# Editing an antibody Fv against a Mesorhizobium DUF982 protein

Target, a DUF982 domain-containing protein from Mesorhizobium: MNDRMFDNPVFVSEWKSLVQEIACLEDALEFLYEWPKNRRGPIYQTALRACQRAFDSGYPLSAARDAFAGFAKSANILEAVGTPPPWMLAPANHGGVAT

Starting heavy chain (HC) and light chain (LC), each numbered sequentially: VH: QVQLVQSGAEVKKPGASVKVSCKAFGYSFLKHRMHWVRQAPGQGLEWVGWIYARFDSTRYAQKFQGRVTMTRDTSISTAYMELSRLRSDDTAVYYCARQLSSKTPGLASWGQGTMVTVSS VL: DIQMTQSPSSVSASVGDRVTIACQASQYIYNFLNWYQQRPGKAPQLLIYAASNLHSGVPSRFSGSGSGTDFTLTINSLQPEDFATYYCQQFLYGSSTFGGGTKLEIK

Here is the predicted structure of the unmutated complex.
């Protein structure tokens, strides 16, 4: 029932793999839980704590999202395809699409 | 081998509730979202929502908010979907389907379907 | 909710034909689009995920393309087992909608 959706998703991609949307706290936690144990440095631990705190208590979702994005950037998996430009949000204006 | 086994067909009257079960075999029940998708006779697929057993988290399609409840029993690897205040247009086959992962978010494994008939 | 529009609603074709099926999203969904095949009386089966990636075991005659709002499923050299109904599905922002389906019938 709780809506744990991020205001802005985080997009990640590992080594030519598919771009993955991290749209909510559960997506972020799943990703962090599956991250290789030998690559869990301090920035990873900060992101995990922030996301776990947001899940367990009232820690802000935006702070958890930003901590996850910081981890993704440090791991060199953050994708720049996050928030689309305003003109990409209107299908009728997308490359001359007809009605 | 992955298998999802659903409860049997149900006949209900308008205003009643139905609870469909989906028992999972052959994978870690906690690690994969379970989706519910319905299909009215001769109609297309309609997404109802998902439950993530690991987090006991749910998300429902807006159309079903307030009428659907998804639960799970991790001790028997079983997901449930309950739909209340039934009406004739809720008559459909209800499927459970396992999401592969966030990286491959397709619904690769499906239950056999449960026919729910709502008639006066 | 993001709405998905499939076209055509049905298509007649012969074994060996090339068929394309279109799917359009009501808003930008990047490449977060899946395709499913459903044979009569059966549950759907995943064909393609993330617009263009074949699911394990799916024949190479199936392909997907597109991004943003416009997507296409192509079936090259139709086989008898390909006569079924095809659905697109978006999954963005933690929720999902299906297209209305395209029934592929033997001519």
């Amino acid at each position: 029932m709780n809506d744990r959706m991020f205001d802005n998703p985080v997009f990640v991609s590992e080594w030519k793999s598919l771009v993955q949307e991290i749209a909510c706290l559960e997506d972020a936690l799943e990703f962090l839980y599956e991250w290789p144990k030998n690559r869990r440095g301090p920035i990873y631990q900060t992101a995990l704590r922030a996301c776990q705190r947001a899940f367990d208590s009232g820690y802000p979702l935006s702070a958890a999202r930003d901590a996850f994005a910081g981890f993704a950037k440090s791991a060199n998996i953050l994708e720049a395809v996050g928030t689309p430009p305003p003109w990409m949000l209107a299908p009728a204006n997308h490359g001359g699409v007809a009605t | 081998q992955v298998q999802l086994v659903q409860s049997g067909a149900e006949v209900k009257k308008p205003g009643a509730s139905v609870k469909v079960s989906c028992k999972a075999f052959g994978y870690s029940f906690l690690k994969h979202r379970m989706h519910w998708v319905r299909q009215a006779p001769g109609q297309g697929l309609e997404w109802v929502g998902w439950i993530y057993a690991r987090f006991d988290s749910t998300r429902y399609a807006q159309k079903f908010q307030g009428r659907v409840t998804m639960t799970r029993d991790t001790s028997i690897s079983t997901a449930y979907m309950e739909l209340s205040r039934l009406r004739s247009d809720d008559t459909a086959v209800y499927y459970c389907a396992r999401q592969l992962s966030s990286k491959t978010p397709g619904l690769a494994s499906w239950g056999q379907g449960t026919m729910v008939t709502v008639s006066s | 909710d993001i709405q998905m529009t499939q076209s055509p609603s049905s298509v007649s074709a012969s074994v060996g034909d090339r068929v394309t099926i279109a799917c359009q999203a009501s808003q930008y969904i990047y490449n977060f689009l899946n395709w499913y095949q459903q044979r009569p009386g059966k549950a759907p089966q995943l064909l393609i995920y993330a617009a263009s990636n074949l699911h394990s075991g799916v024949p190479s005659r199936f392909s997907g393309s597109g991004s943003g709002t416009d997507f296409t499923l192509t079936i090259n050299s139709l086989q008898p087992e390909d006569f079924a109904t095809y659905y697109c599905q978006q999954f963005l922002y933690g929720s999902s909608t299906f297209g209305g389906g395209t029934k592929l019938e033997i001519k």

All structures and outcomes here are computed predictions of the interface, untested by experiment.

## Round 1: HC Arg54 to Val, Phe55 to Tyr, Thr58 to Met and Ser102 to Tyr

HC Arg54 rests against target Tyr33, and HC Phe55 against target Glu26, Leu29, Tyr33 and Phe55. HC Ser102 hydrogen-bonds to target Glu30, while HC Thr58 has no stable partner. What follows from changing all four?

Result: The variant scores about level, so the start remains the working design. In a shifted pose, HC Tyr55, Met58 and Tyr102 hydrogen-bond to target Glu30, Asn2 and Glu34 respectively, Met58 through its backbone. Losses at target Tyr33 and Glu14 may cancel these gains.

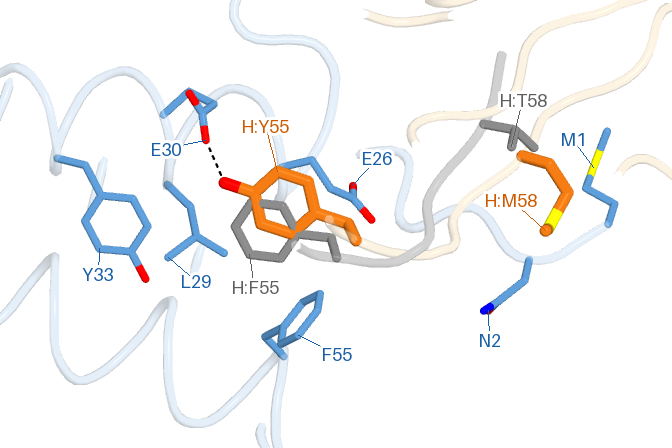
HC Phe55 to Tyr and Thr58 to Met (old side chains gray, new orange), with target Met1, Asn2, Glu26 and Glu30 among the residues in blue. Each close-up shows one of several predicted models, with close polar atoms joined by dashes; the discussion ignores those that don't recur across predictions.

## Round 2: LC Phe91 to His

LC Phe91, in CDR-L3, only grazes target Glu21. How does a smaller, polar ring compare?

Result: The modelled interface improves, and His91 enters the working design. It too only grazes target Glu21, so the contacts leave the gain unexplained.

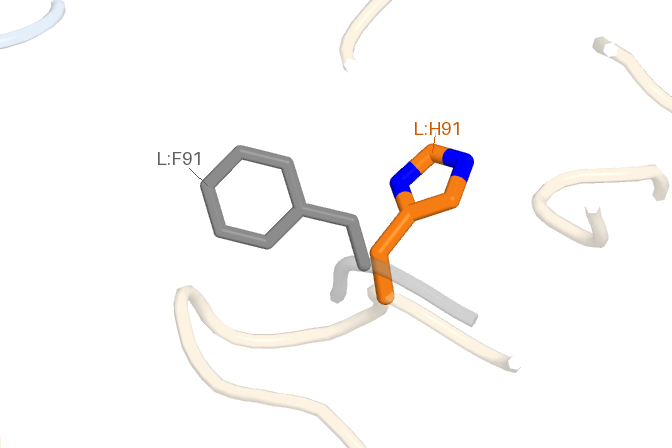
LC Phe91 to His, with no target residue near enough to show.

## Round 3: LC Tyr28 to Asp

In the working design, LC Tyr28 of CDR-L1 makes no lasting target contact. What does a short acidic side chain do here?

Result: The score is essentially unchanged, and the edit is dropped. LC Asp28 finds no partner either, suggesting that this position contributes little, although LC Tyr30 loses contact with target Phe11.

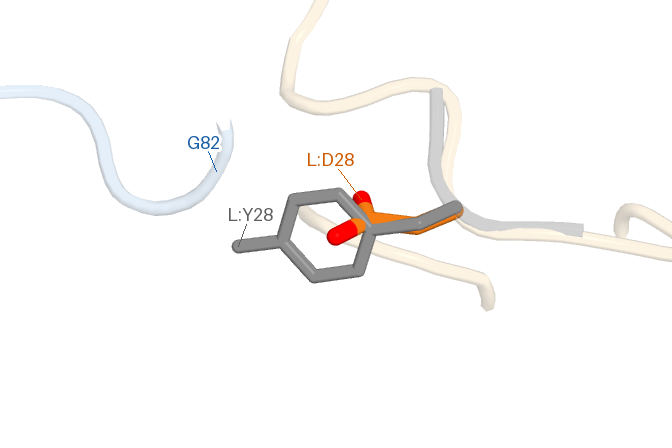
LC Tyr28 to Asp near target Gly82, with the old binder overlaid on the new pose.

## Round 4: HC Arg33 to Ser, Arg54 to Trp and Phe55 to Met; LC Gly94 to Glu

HC Arg33 forms a salt bridge with target Asp27, HC Arg54 and Phe55 cover the patch around target Tyr33, and LC Gly94 brushes target Met5, Glu21 and Ala23. How do their replacements fare?

Result: The variant scores far below the working design and is discarded. It cannot be placed reliably, so its contacts are unknown. Removing positive charges and adding a negative one probably suits this acidic surface poorly, but no single edit can be blamed.

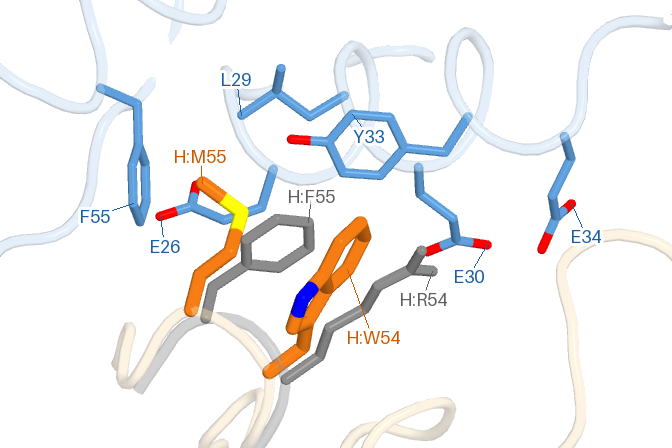
HC Phe55 to Met and Arg54 to Trp, overlaid on the earlier pose beside target Leu29, Tyr33 and Phe55.

## Round 5: HC Phe55 to Arg and Asp56 to Asn; LC Phe32 to Ile and Leu92 to Ser

HC Phe55 lies on the patch around target Leu29, and HC Asp56 skims target Met1. LC Phe32 contacts target Phe11, Val19 and Glu21, with LC Leu92 also on Phe11. What happens when both regions change?

Result: The modelled interface deteriorates sharply, and nothing is kept. HC Arg55 lacks the contacts with target Leu29 and Tyr33, LC Ile32 misses target Glu21, and LC Ser92 scarcely reaches target Phe11. Hydrogen bonds to target Glu26 and Glu30 disappear, while others form to the target's backbone. Reduced hydrophobic packing is a likely cause.

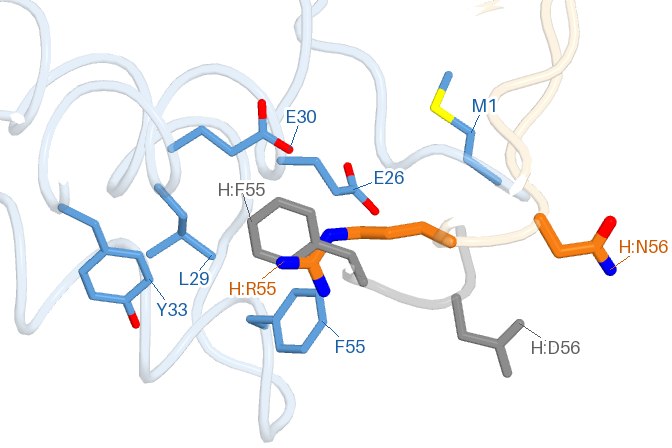
HC Phe55 to Arg and Asp56 to Asn, with target Met1, Glu26, Leu29, Tyr33 and Phe55.

## Round 6: LC Gly94 to Trp

LC Gly94 lightly touches target Met5, Glu21 and Ala23. What is the effect of a large aromatic side chain here?

Result: This edit is far inferior by the score and is rejected. The pose moves, LC Trp94 merely brushes target Glu21, and LC Tyr30 leaves target Phe11. CDR-L3 probably needs glycine's small size or backbone freedom at this point.

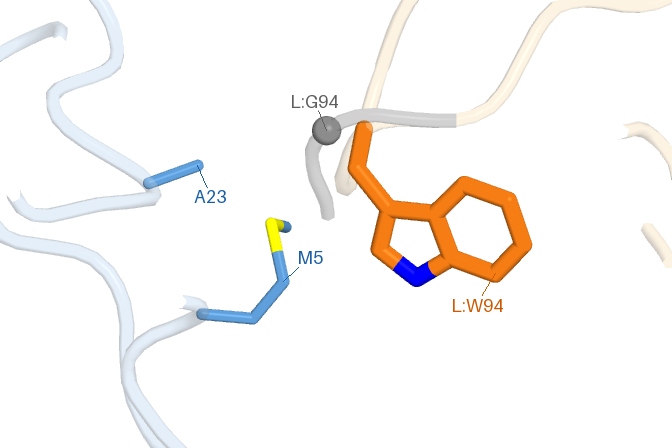
LC Gly94 to Trp beside target Met5 and Ala23.

## Round 7: HC Arg33 to Lys, Asp56 to Gly, Ser102 to Arg and Lys103 to Ala

HC Arg33 pairs with target Asp27, HC Asp56 grazes target Met1, and HC Ser102 bonds to target Glu30. HC Lys103 engages target Glu14 and Gln20. How does rearranging these charges score?

Result: It roughly ties with the working design, which stays. The pose shifts, HC Lys33 keeps the bridge to target Asp27, and HC Arg102 bridges to target Glu30 and Glu34. These new pairs may compensate for HC Ala103, which only rests against target Gln20.

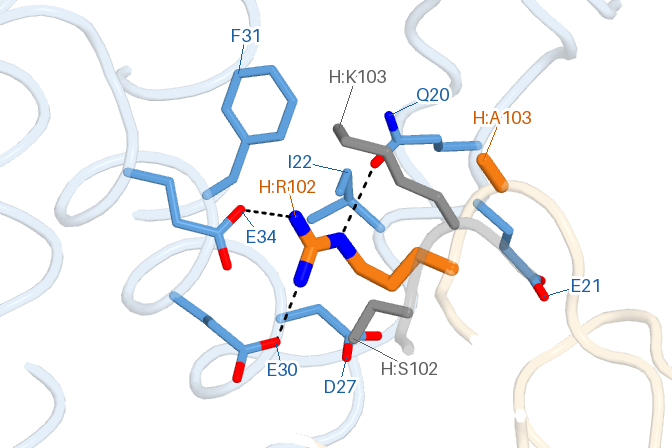
HC Ser102 to Arg and Lys103 to Ala, with target Gln20, Asp27, Glu30, Phe31 and Glu34.

## Round 8: HC Arg54 to Met

HC Arg54, in CDR-H2, leans on target Tyr33. How does an uncharged chain compare?

Result: The modelled interface holds steady, and arginine stays. HC Met54 also lies against target Tyr33, so this contact seems not to need a charge.

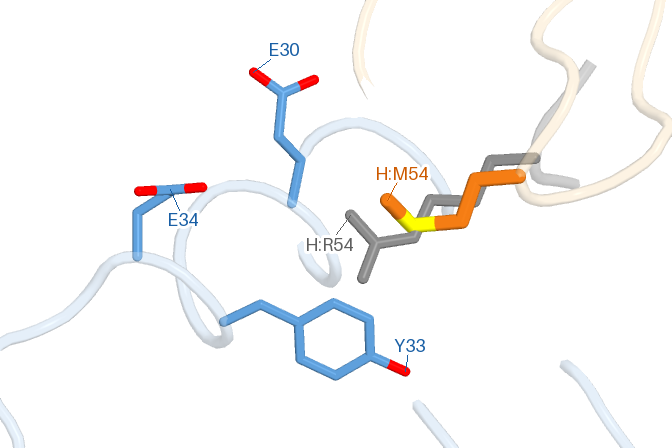
HC Arg54 to Met beside target Glu30, Tyr33 and Glu34.

## Round 9: HC Thr58 to Arg

In the working design, HC Thr58 hydrogen-bonds to the backbone of target Met1. What does a long basic side chain change?

Result: The two designs score alike, and threonine is retained. HC Arg58 has no consistent partner, suggesting that the bond to the target's N-terminus is dispensable.

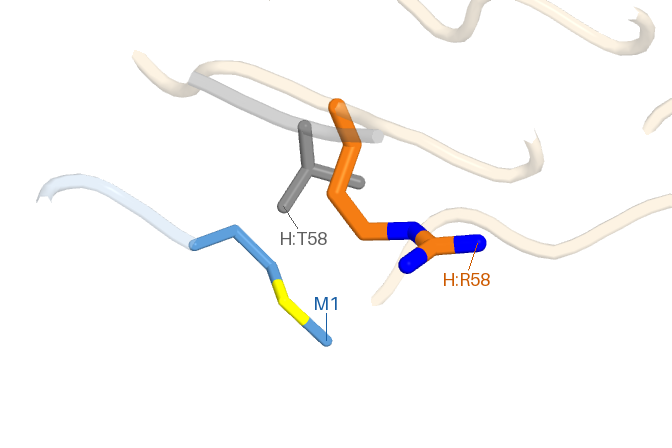
HC Thr58 to Arg near target Met1.

## Round 10: HC Ser57 to Glu; LC Tyr93 to Met

HC Ser57 hydrogen-bonds to target Arg4 and Glu26. LC Tyr93 sits against target Pro9 and bonds through its backbone to target Glu21. How does this pair of edits fare?

Result: The pair scores far below the working design and is set aside. No dependable pose emerges. HC Glu57 may crowd and repel target Glu26, though its effect cannot be separated from that of the LC edit.

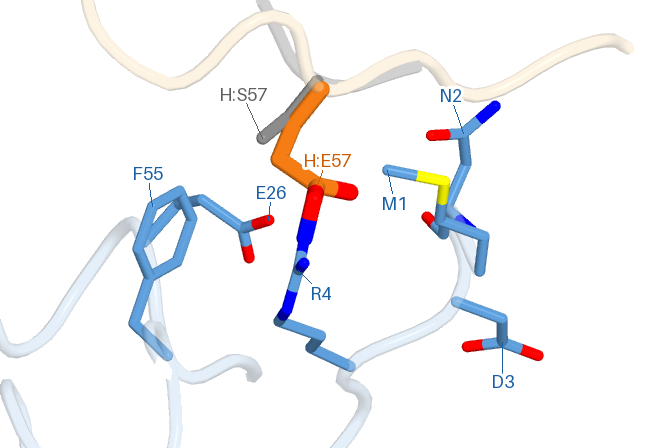
HC Ser57 to Glu, with target Asp3, Arg4, Glu26 and Phe55.

## Round 11: HC Arg54 to Phe and Phe55 to Lys; LC Tyr28 to Leu and Ala50 to Met

HC Arg54 and Phe55 share the patch around target Tyr33, LC Ala50 contacts target Leu18, and LC Tyr28 has no regular partner. What happens when the HC ring and charge trade places alongside these LC edits?

Result: The variant is much inferior by the score and is dropped. Its placement is too uncertain to assign contacts. As in round 5, a charge at HC position 55 may be a poor match for the hydrophobic patch.

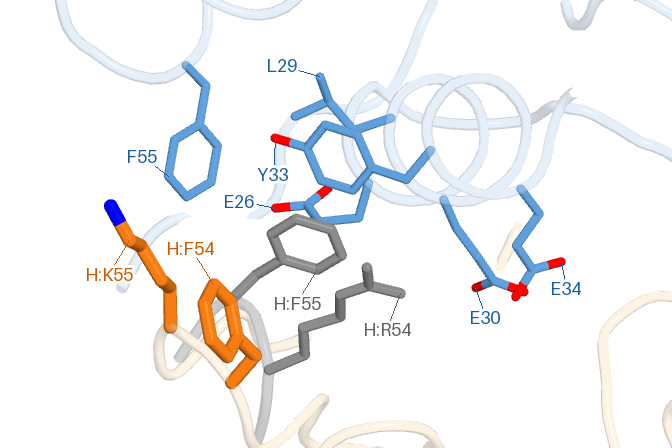
HC Phe55 to Lys and Arg54 to Phe, overlaid on the earlier pose beside target Leu29, Tyr33 and Phe55.

## Round 12: HC Tyr52 to Lys and Lys103 to Leu

HC Tyr52 hydrogen-bonds to target Glu30, while HC Lys103 bridges to target Glu14 and bonds to Gln20. What comes of moving a positive charge from CDR-H3 to CDR-H2?

Result: The modelled interface deteriorates, so neither edit is kept. HC Lys52 gains salt bridges with target Asp27 and Glu30, and HC Leu103 nestles against target Gln20, Ile22, Asp27 and Phe31. Losing the target Glu14 bridge and hydrogen bonds from HC Ser57 and Ser102 apparently costs more.

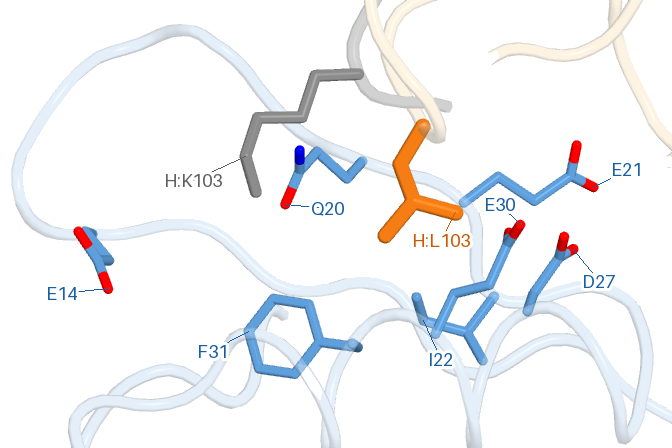
HC Lys103 to Leu, with target Glu14, Gln20, Ile22, Asp27 and Phe31.

## Round 13: HC Arg54 to Tyr and Arg59 to Asn; LC Gln27 to Phe and Tyr30 to Phe

HC Arg54 touches target Tyr33, and HC Arg59 pairs with target Asp3 while contacting Met5. LC Tyr30 meets target Phe11 and Val81, and LC Gln27 has no firm contact. Where does this combination land?

Result: It scores on a par with the working design and is not adopted. HC Tyr54 and LC Phe30 preserve the old packing. HC Asn59 bonds to the backbone of target Asn2 and LC Phe27 reaches target Trp87, perhaps offsetting the lost salt bridge.

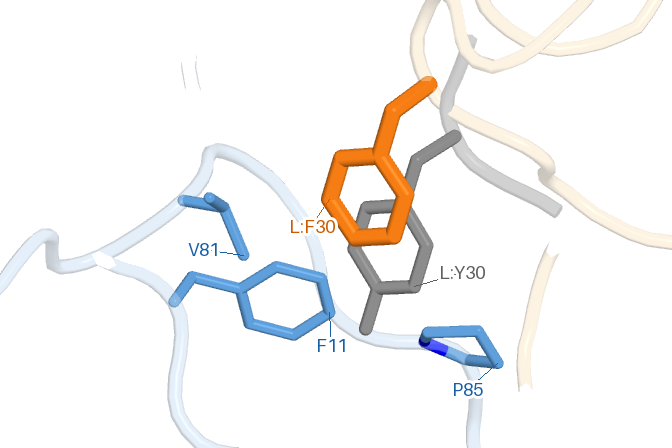
LC Tyr30 to Phe, with target Phe11, Val81 and Pro85.

## Round 14: LC Tyr30 to Arg and Tyr93 to Arg

LC Tyr30 lies against target Phe11 and Val81. LC Tyr93 contacts target Pro9 and, through its backbone, target Glu21. How do two arginines compare?

Result: They are superior by the score, and both join the working design. LC Arg30 stays on target Phe11 and hydrogen-bonds to the backbone of target Val81. LC Arg93 keeps the bond to target Glu21 and adds one to the backbone of target Phe6. The new bonds and added positive charge plausibly help, though neither edit is tested alone.

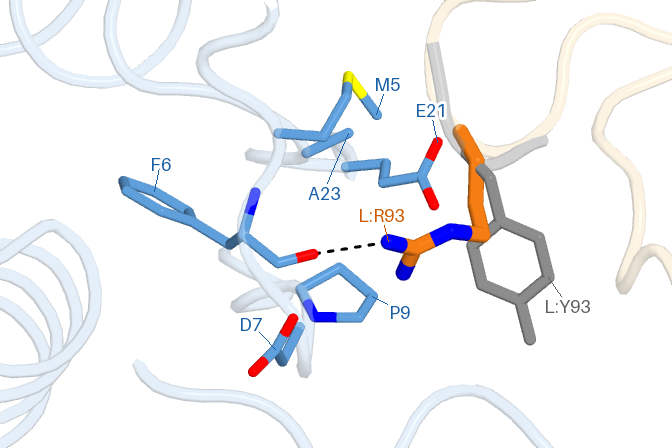
LC Tyr93 to Arg, with target Phe6, Asp7, Pro9 and Glu21.

## Round 15: HC Arg54 to Pro and Phe55 to Met; LC Tyr49 to Asp and Ala50 to Phe

HC Arg54 now bridges to target Glu34, and HC Phe55 still covers target Glu26, Leu29, Tyr33 and Phe55. LC Tyr49 and Ala50 both touch target Leu18. What do the four edits do?

Result: The variant scores below the working design and is discarded. In an altered pose, HC Pro54 and LC Asp49 lack stable contacts, and HC Met55 retains only target Leu29 and Phe55. LC Phe50 still meets target Leu18. Thinner packing and lost polar contacts probably both contribute.

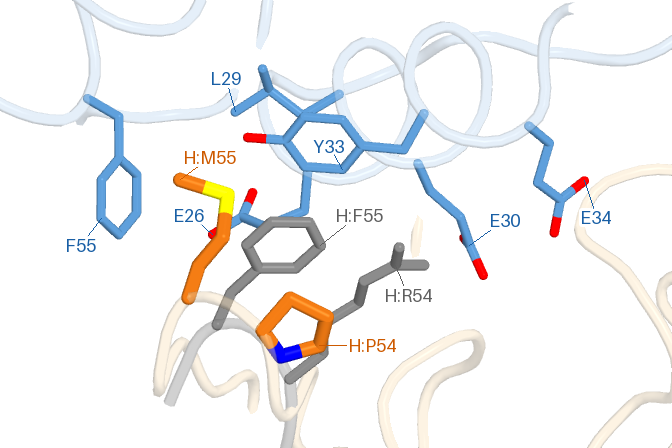
HC Phe55 to Met and Arg54 to Pro, with target Leu29, Tyr33, Glu34 and Phe55.

## Round 16: LC His91 to Tyr

LC His91 makes only glancing contact with target Glu21. Does a different polar ring matter?

Result: The score hardly moves, and the working design keeps histidine. LC Tyr91 makes the same faint contact. Together with round 2, this hints that a polar ring suits the position better than phenylalanine.

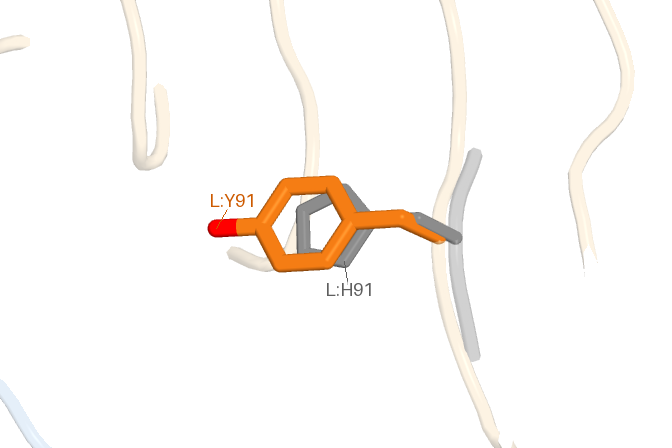
LC His91 to Tyr, with no target residue within drawing range.

## Round 17: HC Lys103 to His

HC Lys103 forms a salt bridge with target Glu14 and a hydrogen bond with target Gln20. What happens with a shorter, mostly neutral side chain?

Result: The modelled interface deteriorates, and lysine stays. HC His103 simply rests on target Gln20, the pose moves, and HC Arg59 loses its bridge to target Asp3. A positive charge in CDR-H3 seems valuable, which would also explain why alanine is tolerated beside HC Arg102 in round 7.

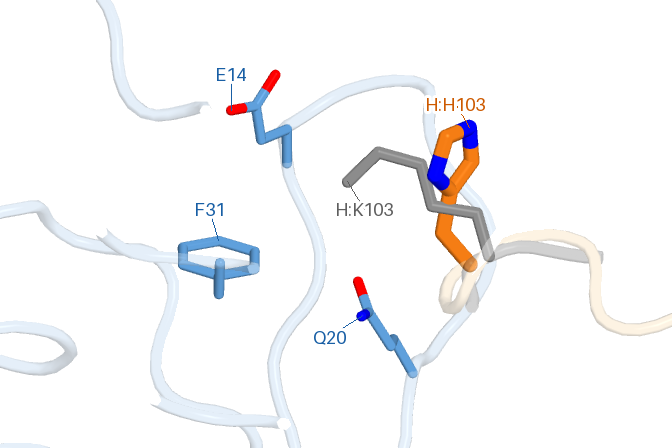
HC Lys103 to His, with target Glu14, Gln20 and Phe31.

## Round 18: HC Tyr52 to Leu; LC His91 to Tyr, Leu92 to Thr and Ser95 to Arg

HC Tyr52 touches and hydrogen-bonds to target Glu30. LC His91 and Leu92 skim target Glu21, and LC Ser95 has no settled contact. How does this set fare?

Result: It scores above the working design, and all four edits are kept. HC Leu52 fits against target Glu26 and Glu30, while the edited LC residues gain no contacts. As the pose shifts, HC Arg33 adds a bridge to target Glu30 and HC Trp50 meets target Glu26, though HC Arg59 loses its bridge to target Asp3. Similar rearrangements accompany the decline in round 15, so they cannot fully explain the gain, and no single edit earns the credit.

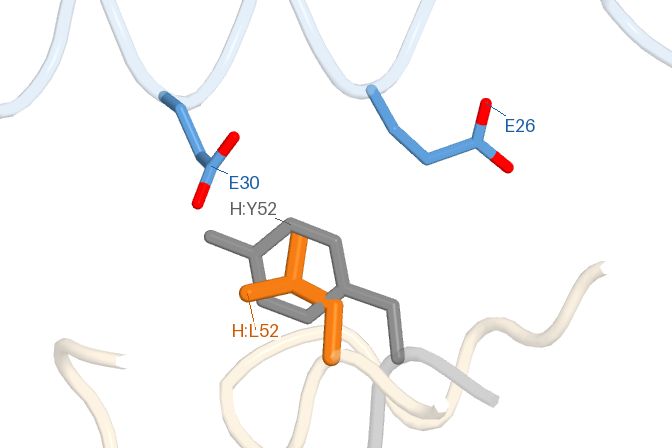
HC Tyr52 to Leu beside target Glu26 and Glu30.

## The final design

The best design overall carries HC Tyr52 to Leu with LC Tyr30 to Arg, Phe91 to Tyr, Leu92 to Thr, Tyr93 to Arg and Ser95 to Arg. It scores far above the start, and its interface is predicted with confidence.

Final sequence: VH: QVQLVQSGAEVKKPGASVKVSCKAFGYSFLKHRMHWVRQAPGQGLEWVGWILARFDSTRYAQKFQGRVTMTRDTSISTAYMELSRLRSDDTAVYYCARQLSSKTPGLASWGQGTMVTVSS VL: DIQMTQSPSSVSASVGDRVTIACQASQYIRNFLNWYQQRPGKAPQLLIYAASNLHSGVPSRFSGSGSGTDFTLTINSLQPEDFATYYCQQYTRGRSTFGGGTKLEIK

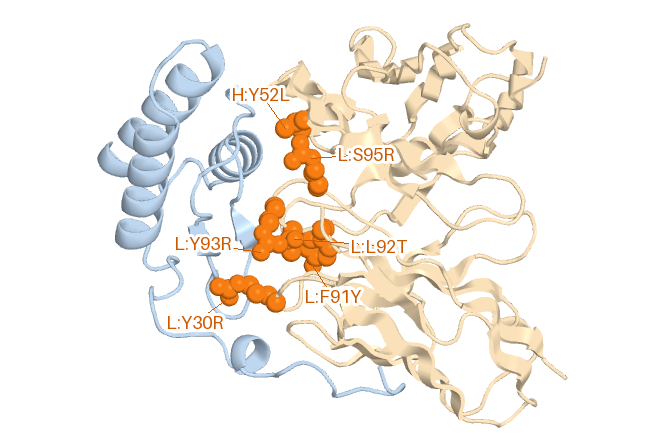
The final complex, with the target pale blue, the binder pale orange and side chains that differ from the start as orange spheres.

## What this target wants from a binder

The predictions favor long, positive side chains facing the target's acids: HC Arg33 at target Asp27 and Glu30, HC Arg59 at target Glu26, and HC Lys103 at target Glu14. Small polar residues complete the network, with HC Ser57 bonding to target Arg4 and Glu26, and HC Ser102 to target Gln20 and Glu34. Arginines at LC positions 30 and 93 are favored as a pair.

They also favor an aromatic ring at HC position 55, against target Leu29, Tyr33 and Phe55. Every variant without one scores lower, although each carries other edits. LC Phe32 on target Phe11 and Val19, LC Tyr49 on target Leu18, and HC Leu52 along the target's acidic helix supply further packing.

HC positions 54 and 58 and LC position 28 tolerate some change. The predictions argue against bulk at LC Gly94, removing the CDR-H3 positive charge without a nearby replacement and, less certainly, an acid at HC position 57.